# An antibody Fv against a bacterial XRE family transcriptional regulator

Target, the regulator or possibly one domain of it: MRGIDKNSIYFDEFAIFTEKLRGKIRQLRKEKKLTQEEMENFELSLRQFQRIESGATINVTLSNLYKISKALNISLSQLLDL

Starting Fv: VH: EVQLQESGPSLVKPSQTLSLTCSVTGDTEDVGDWSWIRKFPGNKLEYMGYIDLDGDTYYHPSLKSRISITRDTSKNQYYLQLNSVTTEDTATYYCASNGGAVWGAGTTVTVSS VL: DIVLTQSPATLSVTPGDSVSLSCRASQSVSVLLHWYQQKSHESPRLLIKYAKLRESGIPSRFSGSGSGTDFTLSINSVETEDFGMYFCQQSFELPYTFGGGTKLEIK

Predicted structure:
């Protein structure tokens, strides 16, 4: 596995980064009045998206972030500008 | 916002089973697990365990022989069962989302003859 | 288990004072250290997550810092509503553990 884990030199900053990202995703989704179920309209399964927003999944793929950006109607660069 | 409320008996006799219910209302969309935490007299907090989205559980090693955490997702209820209680189990019991993001009001349980 | 040692045990201050509360871990917990407030007869409230991220709705006078083993919760200009217990908690490894608490009380 090539992700960032607790032994990584990047762990501290990544942990904070992903917590901020999850918060932003949730905030923007609620502002657009999208349910988690409705994310399936953007090819994000309910189970997968629930695990992303709750933090149960620590690794989020680039393709999933792209789909989230489409659901939220912002660019991927804007989504990642934390 | 999620709200949590504990319910159950306030007095339990030694050797009996303590059973508590956590009733959950509101928005649970950002919750990945549900925890039970207790606060002993003297302000010591102990993380007892959790149940996650998949129904998988974790139990504190000192409790694993006598604790059970279960759920009924159709009722948005989460349950704590603690077998063979002693006076040392006297505490205020809390349920919490995501290990402490939101806490219930707490329920005080006294174990006494 | 990772032991969290909070100091001081009690901190007596006048409203308007600025204070710092310490939490020291027996081994590194990275940034997976969280701060809670518990007022008398209330449930705990999450203040700071991941050492420094303020939870939504928490006043800006609360701030956190640290990483690894040494962490600080700072309260700038204490208000009367801030008196109560403060706990740190680590989520770096199971079992998650709490510090023994710092009581913030009126002088």

The site was mostly helical and had two regions. The light chain covered target Phe11, Ala15 and Ile16, along with nearby Lys6, Asp12 and Glu19. The heavy chain set acidic side chains against target Arg26, Arg29, Lys30, Arg47 and Arg51.

All structures and changes in binding were computed, not measured. Numbering is sequential along each chain and follows no antibody scheme. Each variant was built on the current lead, initially the starting design, and compared with it.

## The acidic heavy-chain loops

With heavy Glu29 to Gln and heavy Asn98 to Asp, the Fv was predicted to bind about as before. Gln29 gave up the salt bridges to target Arg29 and Lys30, but escaped the like charge of target Glu37, rested against Thr35 and added a hydrogen bond to the Gln36 backbone. Those effects may have cancelled. Heavy Asn98 had only grazed target Ser54, and the Asp found no lasting partner. Neither swap was kept.

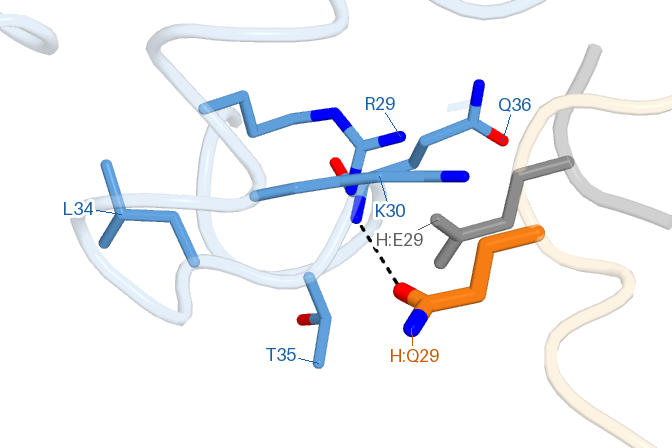
Heavy Glu29 to Gln near target Arg29, Lys30, Thr35 and Gln36, with the old side chain gray, the new one orange and the target residues blue. Throughout, dashed lines are the polar contacts of just the one model drawn; the discussion ignores those that don't recur across predictions.

The variant combining heavy Asp54 to Asn, light Lys52 to Arg and light Leu53 to Ser showed a large loss in predicted affinity and was dropped. It could not be placed reliably, so only the old contacts offered clues. Heavy Asp54 had paired with target Arg47 and Arg51, light Lys52 had lain against Ile16, and light Leu53 had covered Ile16, Glu19 and Lys20. Losing either the charge or the leucine's nonpolar surface could have been costly.

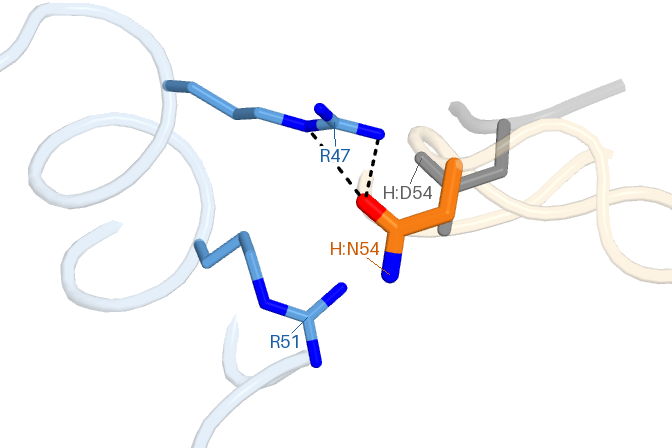
Heavy Asp54 to Asn beside target Arg47 and Arg51.

## The light chain around target Phe11 and Asp12

The variant with heavy Asp27 to Val, light Ser30 to Phe and light Val31 to Leu was predicted to perform far worse than the current lead, which stayed. No dependable binding geometry emerged. Valine could not reproduce the salt bridge from heavy Asp27 to target Lys30, nor phenylalanine the hydrogen bond from light Ser30 to target Asp12. The larger light-chain residues may also have crowded target Phe11 and Ile16.

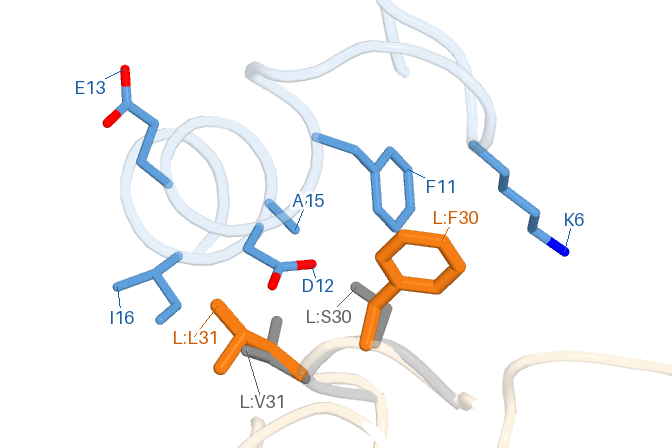
Light Ser30 to Phe and Val31 to Leu, laid onto the earlier design's pose near target Phe11, Asp12 and Ile16.

After heavy Val31 to Leu, light Ser30 to Thr and light Val31 to Thr, the Fv was expected to bind much less readily. Its placement was again uncertain, and the swaps were discarded. Light Val31 had sat against target Asp12 and Ile16, where trading a methyl for a hydroxyl might have weakened nonpolar contact. Heavy Val31 had scarcely reached target Ser54, though a leucine could have altered its loop.

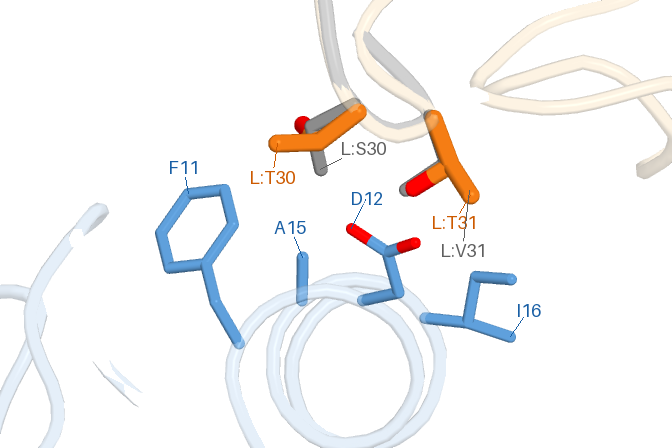
Light Ser30 to Thr and Val31 to Thr, laid onto the earlier design's pose beside target Phe11, Asp12, Ala15 and Ile16.

Light Ser30 to Lys with light Leu32 to Gln left predicted affinity about level and was not kept. The lysine exchanged the hydrogen bond to target Asp12 for one to the Lys6 backbone. The glutamine only brushed target Phe11, and light Tyr50 lost touch with Ala15. Perhaps in compensation, light Phe92 met target Phe11 and heavy Glu29 gained a salt bridge to Arg26.

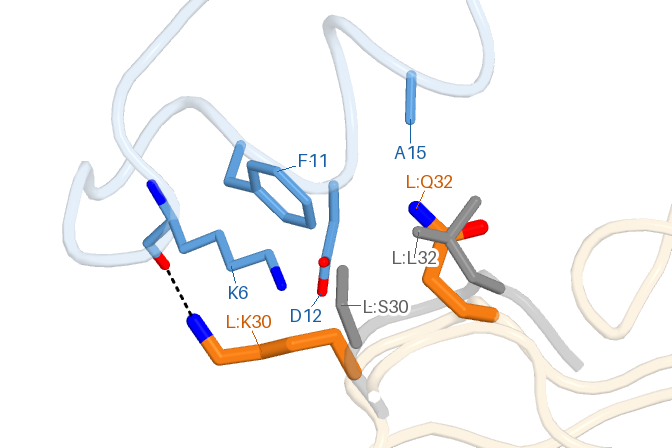
Light Ser30 to Lys and Leu32 to Gln with target Lys6, Phe11, Asp12 and Ala15.

## The basic patch and its rim

The variant carrying heavy Asp30 to Glu, heavy Asp56 to Asn and light Lys52 to Ile was predicted to outperform the current lead, and replaced it. The contacts did not explain why. Heavy Glu30 retained the salt bridge to target Arg26, light Ile52 still lay on target Ile16, and heavy position 56 had no steady partner. Glutamate's reach and isoleucine's nonpolar surface were both plausible advantages, but all three swaps went forward without any being isolated.

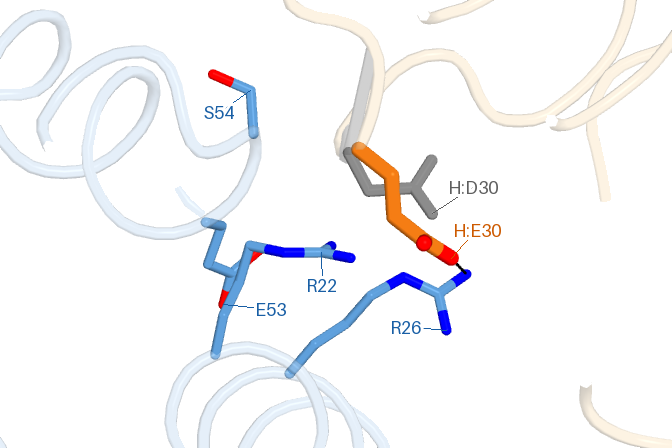
Heavy Asp30 to Glu among target Arg22, Arg26, Glu53 and Ser54.

Given heavy Leu53 to Ile, heavy Gly55 to Asp and light Phe92 to Tyr, the Fv bound much as before in the prediction. Heavy Ile53 settled against target Gln50, where the leucine had skimmed Arg47 and Ser54, and heavy Glu30 added a salt bridge to Arg29. Heavy Asp55 engaged nothing consistently, while light Tyr92 preserved the hold on target Lys6. The extra contacts brought no clear benefit, and the lead stood.

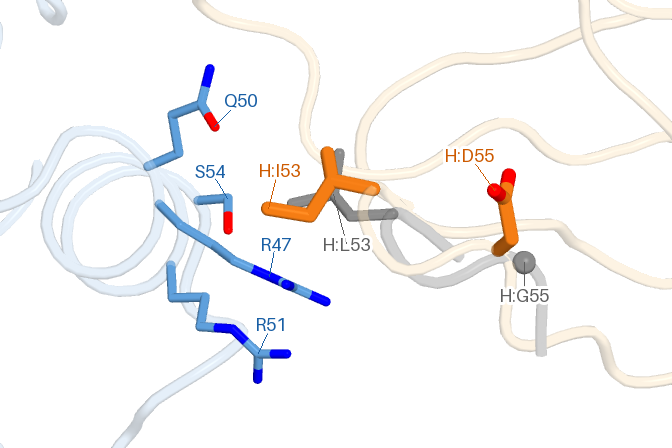
Heavy Leu53 to Ile and Gly55 to Asp near target Arg47, Gln50, Arg51 and Ser54.

Heavy Gly32 to Ala with light Arg54 to Leu gave roughly equal predicted affinity and was set aside. The new methyl made fuller contact with target Ser54, while light position 54 had no stable contact with either side chain.

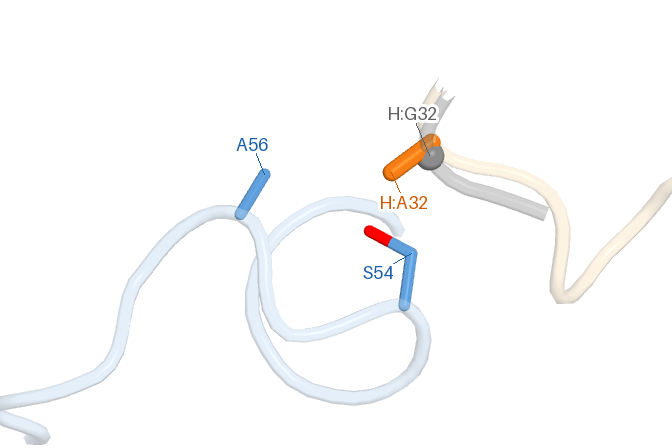
Heavy Gly32 to Ala beside target Ser54 and Ala56.

## The light-chain aromatics

The variant with heavy Val31 to Ile, light Leu32 to Arg and light Phe92 to Tyr was computed to fare far worse than the current lead and was dropped. Both new light-chain residues touched target Phe11, but heavy Ile31 lost the faint contact with Ser54, and heavy Glu30 lost its salt bridge to Arg26. A disturbed CDR-H1 was one possible cause, and a charge set against the Phe11 patch was another.

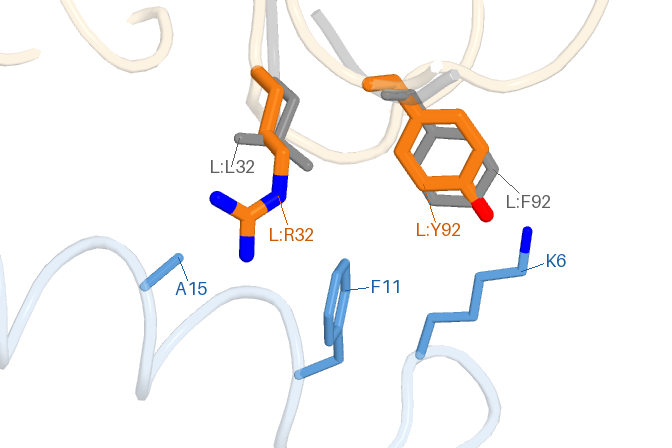
Light Phe92 to Tyr and Leu32 to Arg with target Lys6, Phe11 and Ala15.

With heavy Asp54 to Glu and light Tyr50 to Trp, the Fv was predicted to bind less readily, so neither swap stayed. Heavy Glu54 still paired with target Arg47 and Arg51, and light Trp50 still covered Ala15 and Glu19, even adding a hydrogen bond to the latter. These contacts did not account for the loss, although the larger side chains may have fitted with some strain.

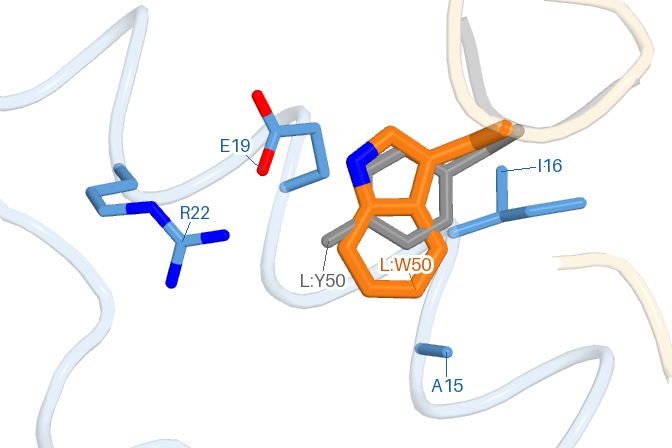
Light Tyr50 to Trp near target Ala15, Ile16, Glu19 and Arg22.

## CDR-H1 against target Arg26, Arg29 and Lys30

Heavy Thr28 to Val with heavy Gly32 to Ala produced a large gain in predicted affinity, and this variant became the current lead. Val28 had no steady target contact, and Ala32 only grazed target Ser54. The visible change was mostly at heavy Glu29. It gave up its salt bridge to target Arg29 and its own backbone's hydrogen bond to Gln36, but met Thr35, bonded to the Glu37 backbone and used its main chain to engage Gln50.

This suggested a reseated loop. Since Ala32 had brought no gain alongside light Leu54, Val28 or the pairing probably mattered, but Val28 was never tested alone.

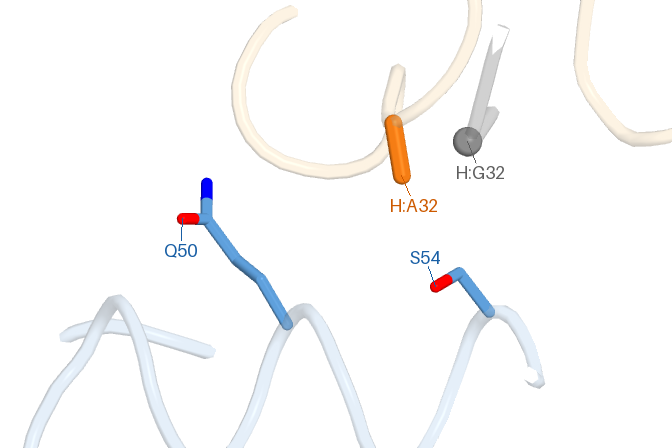
Heavy Gly32 to Ala with target Gln50 and Ser54.

The variant with heavy Glu29 to Arg, heavy Glu30 to Arg and light Phe92 to Thr was predicted to perform far worse than the current lead. It had no trustworthy pose and was discarded. In the lead, heavy Glu30 formed salt bridges with target Arg26, Arg29 and Lys30, so arginines in this loop probably met repulsion. Threonine also removed the light-chain ring that had lain against target Lys6.

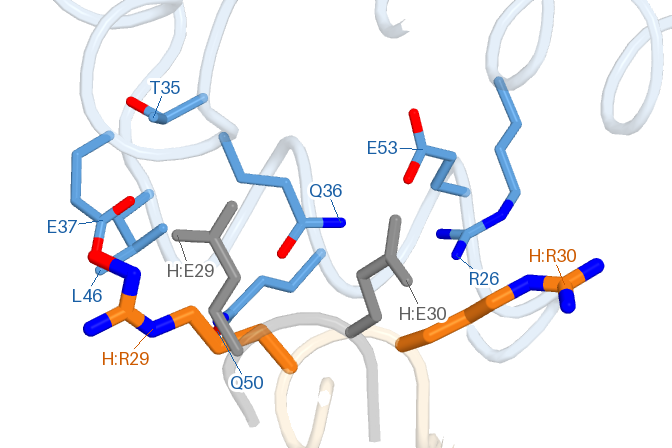
Heavy Glu29 to Arg and Glu30 to Arg near target Arg26, Gln36, Glu37, Gln50 and Glu53.

After heavy Glu30 to Asp and light Phe92 to Tyr, the Fv was expected to bind less readily, and the lead held. The shorter acid kept target Arg29 and Lys30 but missed Arg26. Heavy Glu29 regained target Arg29 while losing its hydrogen bonds to Glu37 and Gln50. Light Tyr92 held target Lys6 as before, making the aspartate the likelier cause.

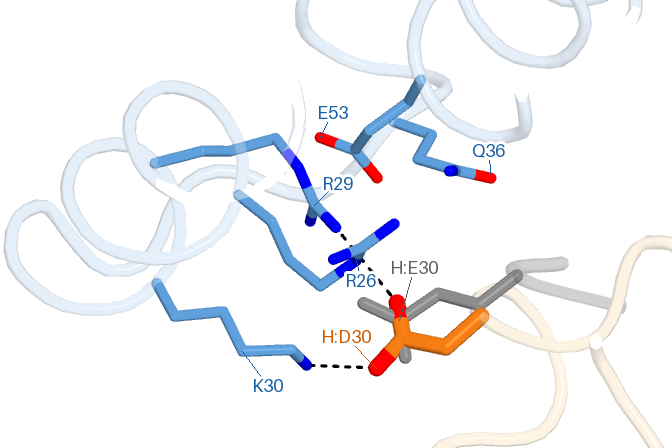
Heavy Glu30 to Asp among target Arg26, Arg29, Lys30 and Glu53.

## The edge at target Lys6 and Phe11

Light Phe92 to Tyr with light Tyr96 to Phe left predicted affinity essentially unchanged and was not kept. Position 92 hydrogen-bonded to target Lys6 through its backbone, and either ring supplied the packing. Position 96 made no lasting contact. This strengthened the case against heavy Asp30 in the preceding variant.

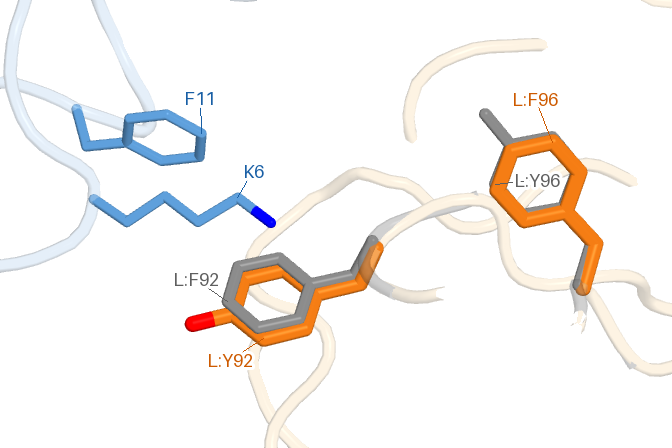
Light Phe92 to Tyr and Tyr96 to Phe with target Lys6 and Phe11.

The variant with light Ser30 to Lys and light Leu32 to Phe was predicted to perform on par with the current lead, which remained. The lysine bonded to the target Lys6 backbone, and the new ring spanned Phe11 and Ala15. Possibly offsetting this, light Tyr50 lost target Ala15, light Phe92 lost its hydrogen bond to Lys6, and heavy Leu53 came away from Arg51.

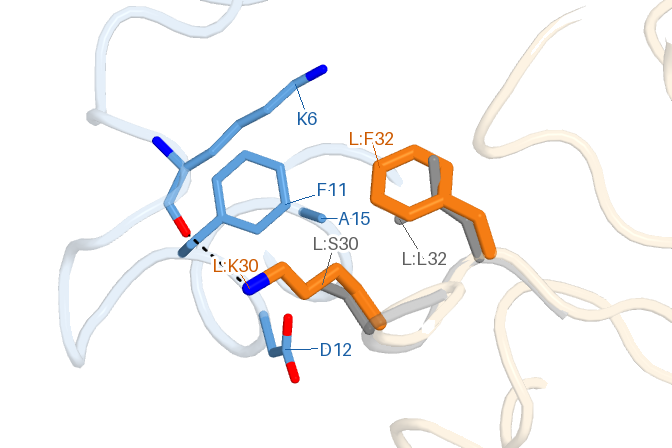
Light Ser30 to Lys and Leu32 to Phe beside target Lys6, Phe11, Asp12 and Ala15.

## The whole interface

The best design carried heavy Thr28 to Val, Asp30 to Glu, Gly32 to Ala and Asp56 to Asn, plus light Lys52 to Ile. It was predicted to bind far better than the start, with a confidently modelled interface.

Final Fv: VH: EVQLQESGPSLVKPSQTLSLTCSVTGDVEEVADWSWIRKFPGNKLEYMGYIDLDGNTYYHPSLKSRISITRDTSKNQYYLQLNSVTTEDTATYYCASNGGAVWGAGTTVTVSS VL: DIVLTQSPATLSVTPGDSVSLSCRASQSVSVLLHWYQQKSHESPRLLIKYAILRESGIPSRFSGSGSGTDFTLSINSVETEDFGMYFCQQSFELPYTFGGGTKLEIK

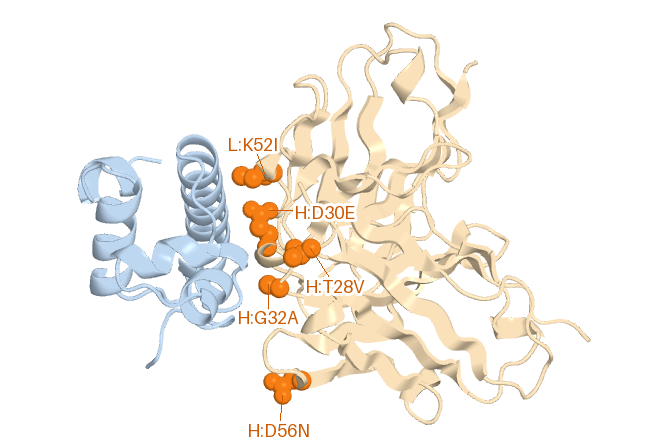
The final complex, with the target pale blue, the binder pale orange and side chains that differ from the start as orange spheres.

The predictions favored heavy-chain acids facing the target's basic residues: Asp27 at Lys30, Asp54 at Arg47 and Arg51, and the longer Glu30 reaching Arg26, Arg29 and Lys30. They also favored heavy Val28 and Ala32 together, apparently for seating Glu29 among target Thr35, Gln36, Glu37 and Gln50.

On the light chain, the favored surface was largely nonpolar. Val31, Ile52 and Leu53 surrounded target Ile16, Leu32 met Phe11, and Tyr50 covered Ala15, while Lys49 paired with target Glu19. Light position 92 accepted Phe or Tyr against target Lys6, and light Lys30 was tolerated with Gln or Phe at 32.

The changes to avoid were all inferred from combined swaps. They were arginines at heavy 29 and 30, loss of the acid at heavy 27 or 54, larger residues at heavy 31, replacement of light Val31, light Arg32 or Ser53, and heavy Glu54 together with light Trp50.